# A Minibinder for the Helical Face of a CENP-V/GFA Domain Protein

The binder in this study covered a mostly helical surface of a CENP-V/GFA domain-containing protein from Nitrospirota, where nonpolar side chains lay among charged ones. All structures and binding effects described here came from computation, not experiment.

Target sequence: MCMATEIRCTCGSKSASLHFRDNILSDQAVGKLYCPDCASGIRFDPSRMVVDNGWVIEYDMDIVHFMGHKIPGPRVTPDLLFDEGYCTWNGIYPGDHIDSVKEREQIVALMKTNPARYIQEMKSWVQQRMARLQCEGWRKAKNGDAPCG

Starting binder, 93 residues: QYTYFEGFDYHFINKEDPARRKILKEAEKVLGIDLEEYKDEIYLSIEKDKDGDLYVVLSIIFGDVVPDIILAKLSPEEALEYAGEELKEEYFN

Structure prediction before any mutation:
């Protein structure tokens, strides 16, 4: 189990937990985090920023260059860092690592007493969760079959 | 969380191992479910708990989550039968 690395928004009232694939980067690679309210007031710069559903991560690209020499490819971009998992949310969205555990608590409780129901409810929950998160606009949410709405 | 004794957190049973089919058939009987639907998403492992007891564990990939089900407690002899030479060296050397 990876330790959660939490970064606060510049406003101080919101935060996100981050994941660092293969521990190549760390929270030092994050210059600033902007929640959707704070992100509305910044000028987006794709050379050092990535956006996901209103949230913006501003990477410190000097530190990324220094720490990330093991990242494959000739060009390391903010989109690559985020989409390939080198510095991205811990889960699908900023609070997901905590929320998802709470959402499935009752399903997990079924494992010992009703394993068939546990499996079916977990499958249904994951499918509905991915459809919901895709409709909410999260980049990391994979294809759900249900239409948005 | 499952953790093998030092040097081995999990030992996965190879998808091509003949024991895999036997374990899955027994799992279907014990769980009362048809596992064929999940055949490409199932992993089997041998795991050791904090007291040193060995278990065969079934994991199913459902998108971004991987639920685990403890199928059975194993004797050391049963665990070696399924896990091959690597686990044998961990337990007896």

The binder's second and third strands, with the loop joining them, lay against the target from Tyr118 to Met130, flanked by binder residues 31 to 38. Each variant was made from the current lead, the best design up to that point, and compared with it.

## The second strand and nearby loops

The predicted effect of Gly63→Ile was an increase in binding. This loop glycine had only grazed target Val126, whereas isoleucine rested against both Val126 and Met130, probably covering exposed nonpolar surface. Elsewhere, the backbone of binder Asp68 gained a hydrogen bond to target Tyr118, and binder Val65 lost touch with target Trp125. The variant became the current lead.

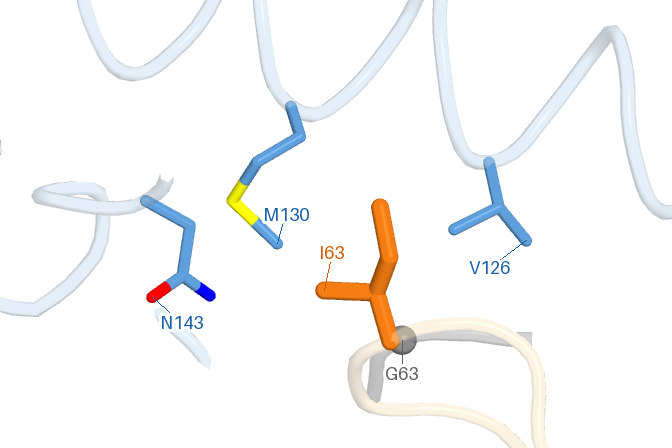
Gly63→Ile beside target Val126, Met130 and Asn143, with the old residue in gray, the new one in orange and target residues in blue. Each close-up shows one of several predicted models, with close polar atoms joined by dashes; the discussion ignores those that don't recur across predictions.

The Ile60→Phe variant was expected to be much less able to bind. Isoleucine on the second strand had touched target Ile119, but with phenylalanine no reliable complex emerged. The larger ring may have fitted poorly among the neighbors it had in this design.

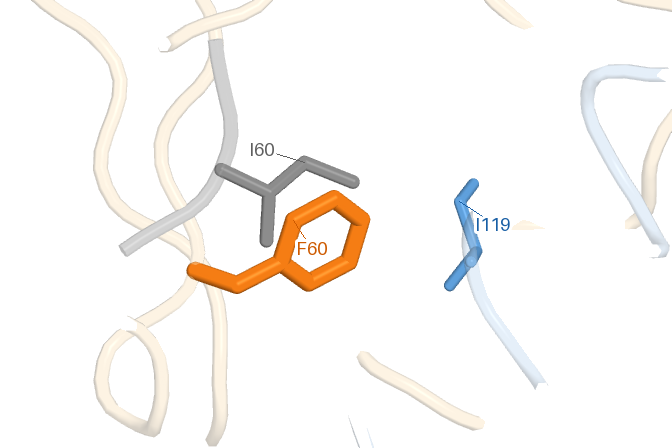
Ile60→Phe beside target Ile119.

Carrying Phe62→Asn, the binder formed a far weaker predicted interaction than the current lead and could not be placed with confidence. The ring, also on the second strand, had spanned target Ile119, Met122, Lys123 and Val126. A small polar amide presumably could not replace that broad nonpolar contact.

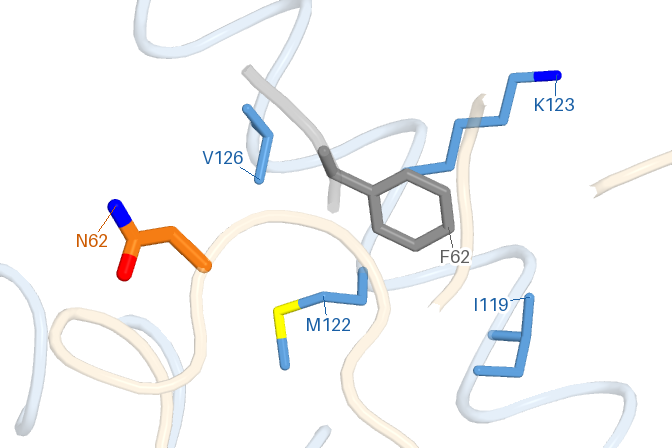
Phe62→Asn, overlaid on the earlier pose, with target Ile119, Met122, Lys123 and Val126.

Next to the current lead, the Tyr2→Trp/Ile33→Arg variant was predicted to bind far worse, with no dependable pose. Tyr2 had made no lasting target contact, while the loop residue Ile33 had leaned on target Ala116. A charge at that nonpolar spot was a plausible cause, although neither mutation was tested alone.

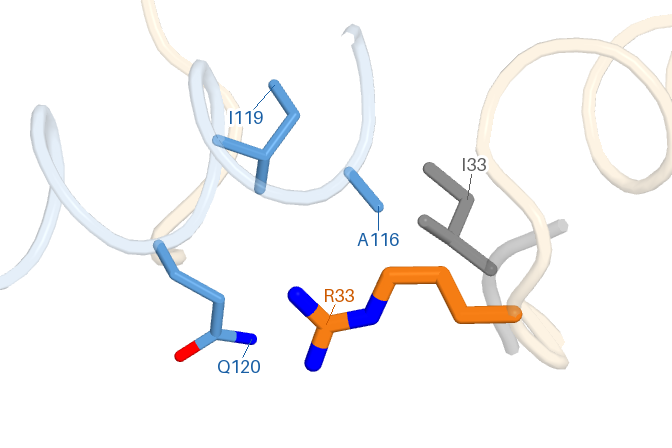
Ile33→Arg, overlaid on the earlier pose, with target Ala116, Ile119 and Gln120.

## The third strand and its surroundings

Pro67→Ala/Ile70→Pro/Ser75→Thr/Tyr82→Gln made a better binder in the prediction. On the third strand, Ala67 kept the proline's contacts with target Tyr118 and Met122, and Pro70 settled against target Met111, which isoleucine had only brushed. Binder Val65 regained target Trp125, while positions 75 and 82 stayed out of steady contact. The strand may have seated more closely, but no single mutation could be credited. All four were carried into the new lead.

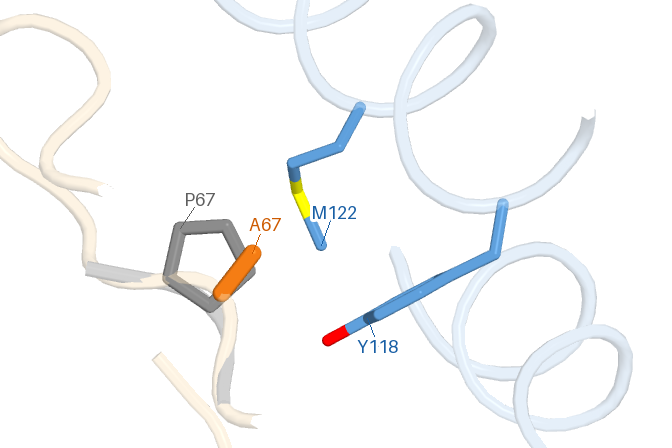
Pro67→Ala beside target Tyr118 and Met122.

For Tyr38→Arg/Asp64→Ser/Asp68→Leu/Ile69→Arg, computed binding fell sharply, and the binder's position became uncertain. Tyr38 had touched target Ile119, and Ile69 had lain against Met111, Tyr118 and Ile119, so both arginines brought charge to nonpolar surface. Serine could not reproduce the salt bridge from Asp64 to target Arg129, whereas leucine could in principle keep the backbone hydrogen bond at 68. The individual costs could not be separated.

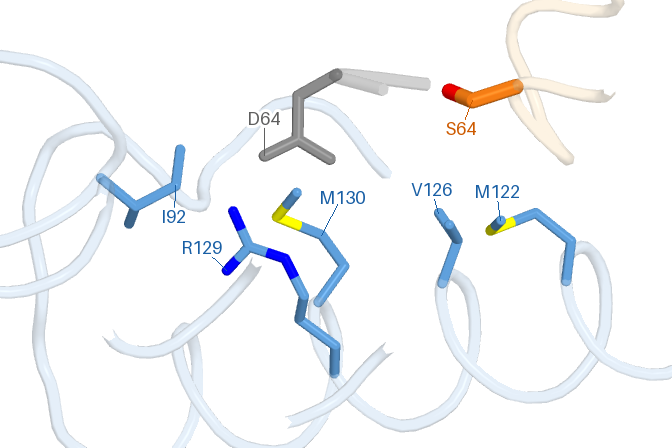
Asp64→Ser, overlaid on the earlier pose, with target Ile92, Met122, Val126, Arg129 and Met130.

The Tyr4→Trp/Glu37→Arg/Asp68→Gln/Ile69→Ala variant was judged likely to bind much less well, and it gave no trustworthy complex. Arginine put a positive charge where Glu37 had paired with target Lys123, and alanine removed most of the side chain that had reached target Met111, Tyr118 and Ile119. Either could have contributed, as could the changes at Asp68 and at Tyr4, which had no steady target contact.

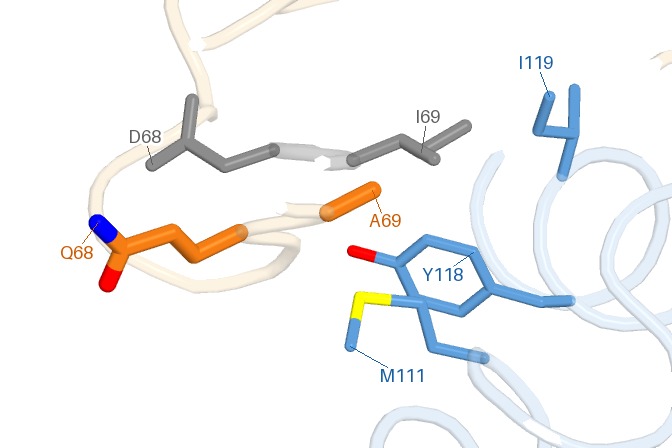
Ile69→Ala and Asp68→Gln, overlaid on the earlier pose, with target Met111, Tyr118 and Ile119.

With Glu37→Lys/Tyr38→His/Ala67→Glu/Pro70→Ile, the modelled interaction was far weaker than the current lead's. Lys37 lost the salt bridge to target Lys123, His38 only skimmed Ile119 and Lys123, and Ile70 no longer held Met111. Glu67 gave up target Tyr118 but kept Met122 and formed a salt bridge with Arg104. The binder shifted, gaining some contacts but losing those from its Leu31 to Pro115, Ile33 to Ala116 and Ile63 to Met130. The new ion pair apparently could not offset these losses.

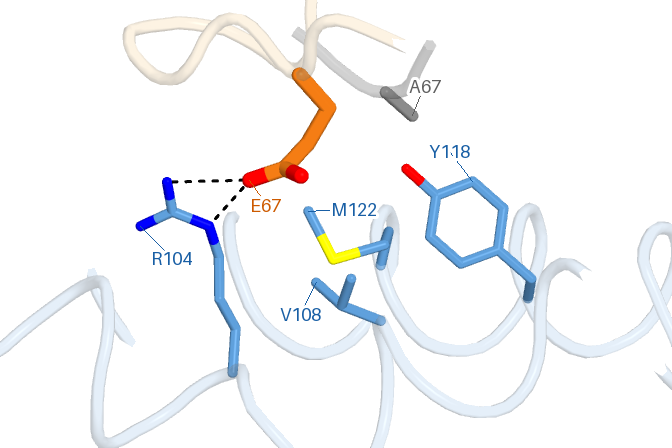
Ala67→Glu with target Arg104, Val108, Tyr118 and Met122.

## The turn between the strands and the outlying positions

The Phe62→Tyr/Asp68→Met variant was predicted to bind far worse than the current lead, and its placement was unresolved. Phe62 had lain against target Met122, Lys123 and Val126, where an added hydroxyl might have been crowded or left without a partner. The simultaneous replacement of Asp68, whose backbone bonded to target Tyr118, left the cause ambiguous.

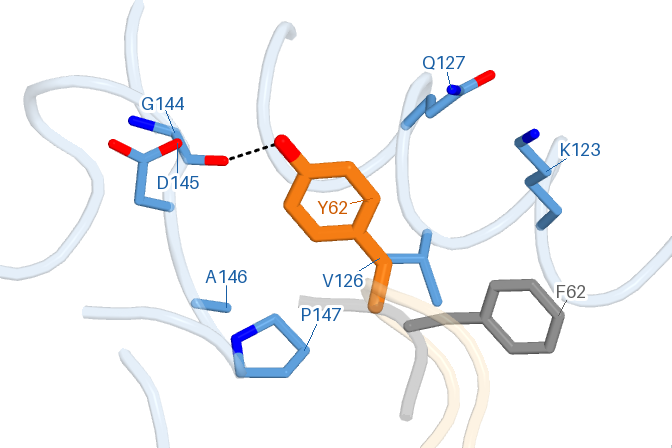
Phe62→Tyr, with target residues including Lys123, Val126 and Gln127.

Ile63→Gly made a poorer binder in the prediction. Isoleucine had reached target Val126, Met130 and Asn143, and glycine held none of them. The reversal supported the value of this side chain in a second sequence background.

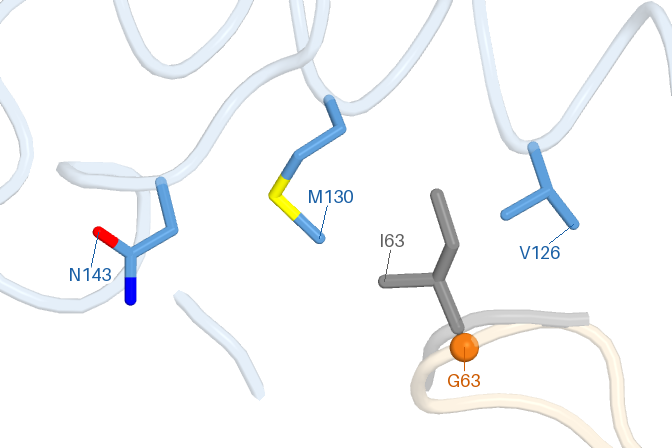
Ile63→Gly beside target Val126, Met130 and Asn143.

Computed binding for Tyr43→Asp was essentially unchanged. Neither residue at this first-strand position made steady contact with the target, which probably explained the tolerance. The current lead was retained.

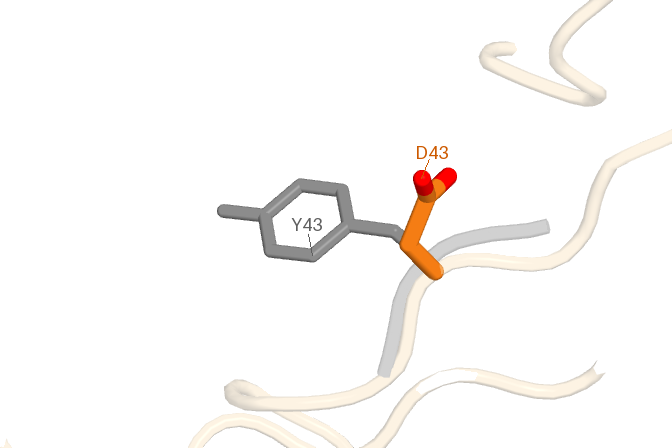
Tyr43→Asp, with no target residue near enough to be drawn.

The Phe8→Ile variant was expected to be far less able to bind. Neither side chain at this loop position engaged the target, yet the pose moved, separating binder Asp64 from target Met130 and binder Val65 from target Val126. Direct contacts did not explain this, though Phe8 may have supported the binder's fold.

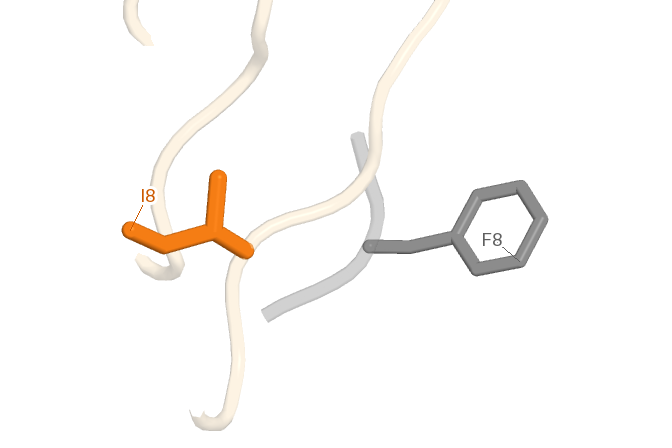
Phe8→Ile, with the old binder overlaid on the new pose and no target residue near enough to be drawn.

Carrying Gln1→Arg/Phe62→His, the binder had a much weaker predicted interaction and no reliable pose. Gln1 had lacked steady target contact, so the likelier cause was the smaller, more polar ring facing target Met122, Lys123 and Val126. That reading agreed with the asparagine and tyrosine variants, although only asparagine was tested alone.

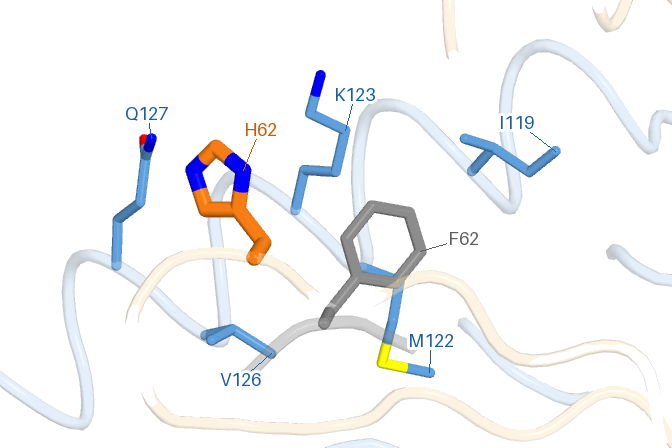
Phe62→His with target Ile119, Met122, Lys123, Val126 and Gln127.

## The helical face from Pro115 to Arg129

Next to the current lead, the Ile60→Phe/Asp68→Pro variant was predicted to bind better. Phe60 kept the contact with target Ile119, and Pro68 kept the backbone hydrogen bond to target Tyr118, presumably through its carbonyl, since proline has no amide hydrogen. Binder Ile33 gained target Pro115, binder Glu41 replaced Glu37 as the partner of target Lys123, and binder Val65 lost target Trp125.

Ile60→Phe had been strongly disfavored on its own in an earlier lead, so its effect appeared to depend on context. Pro68, or the four mutations adopted in between, may have helped accommodate the ring. Both mutations entered the new lead.

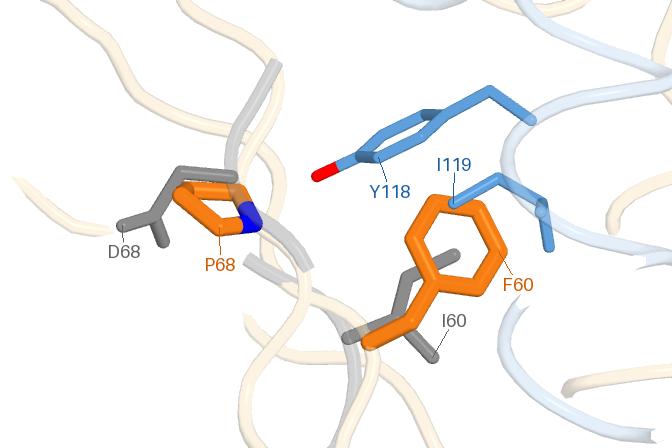
Asp68→Pro and Ile60→Phe beside target Tyr118 and Ile119.

Leu31→Trp made a far poorer binder in the prediction. Both residues at this position in the first helix touched target Pro115, so the contacts offered no explanation. The bulky indole may have strained the binder's own packing.

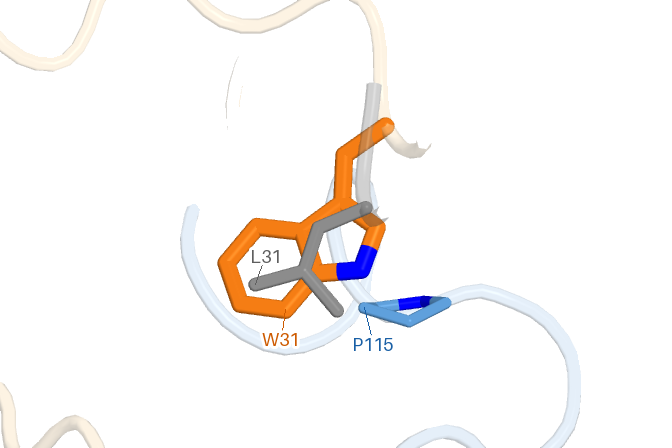
Leu31→Trp beside target Pro115.

The computed effect of Asp64→Met was a large decrease in binding. Aspartate had formed a salt bridge with target Arg129 despite lying near the like-charged target Asp96. Methionine made no lasting contact, the pose shifted, and binder Glu41 lost target Lys123. The salt bridge probably mattered more than the nearby repulsion.

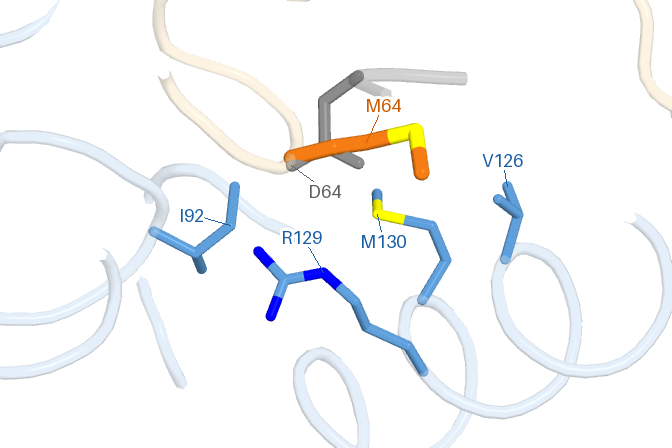
Asp64→Met with target Ile92, Val126, Arg129 and Met130.

## The interface as a whole

The best design carried Ile60→Phe/Gly63→Ile/Pro67→Ala/Asp68→Pro/Ile70→Pro/Ser75→Thr/Tyr82→Gln. It was predicted to bind far better than the starting binder, through a confidently modelled interface.

Final binder: QYTYFEGFDYHFINKEDPARRKILKEAEKVLGIDLEEYKDEIYLSIEKDKDGDLYVVLSFIFIDVVAPIPLAKLTPEEALEQAGEELKEEYFN

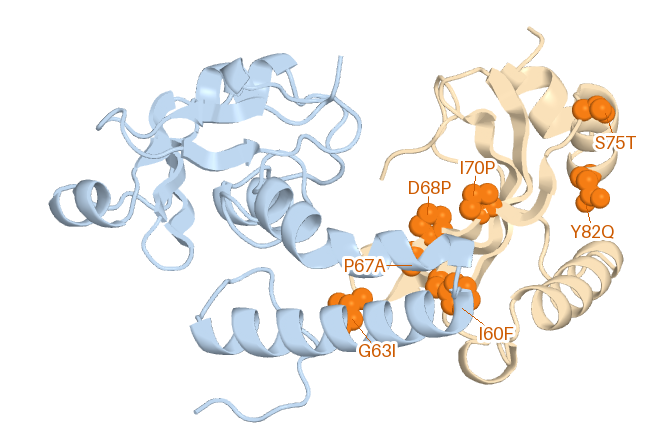
The final complex, with the target in pale blue, the binder in pale orange and side chains that differ from the start as orange spheres.

The predictions favored broad nonpolar coverage of the target helix, centered on phenylalanine at binder position 62 against Ile119, Met122, Lys123 and Val126, and extended by isoleucine at 63 over Val126 and Met130. The binder's Val65, small Ala67, Ile69 and Pro70 covered the surface from Val126 back to Met111, with the backbone at 68 bonded to target Tyr118. Its Leu31, Ile33, Tyr38 and Phe60 covered target Pro115, Ala116 and Ile119, although phenylalanine at 60 was favored only alongside other changes.

At the edges, the predictions favored acidic partners for the target's basic residues: aspartate at 64 for Arg129, and glutamate at 37 or 41 for Lys123. They disfavored polar replacements at 62, glycine at 63, methionine at 64, tryptophan at 31 and, on evidence from combined mutations only, arginine at 33, 38 or 69. They also favored keeping binder Phe8, even though it made no steady contact with the target.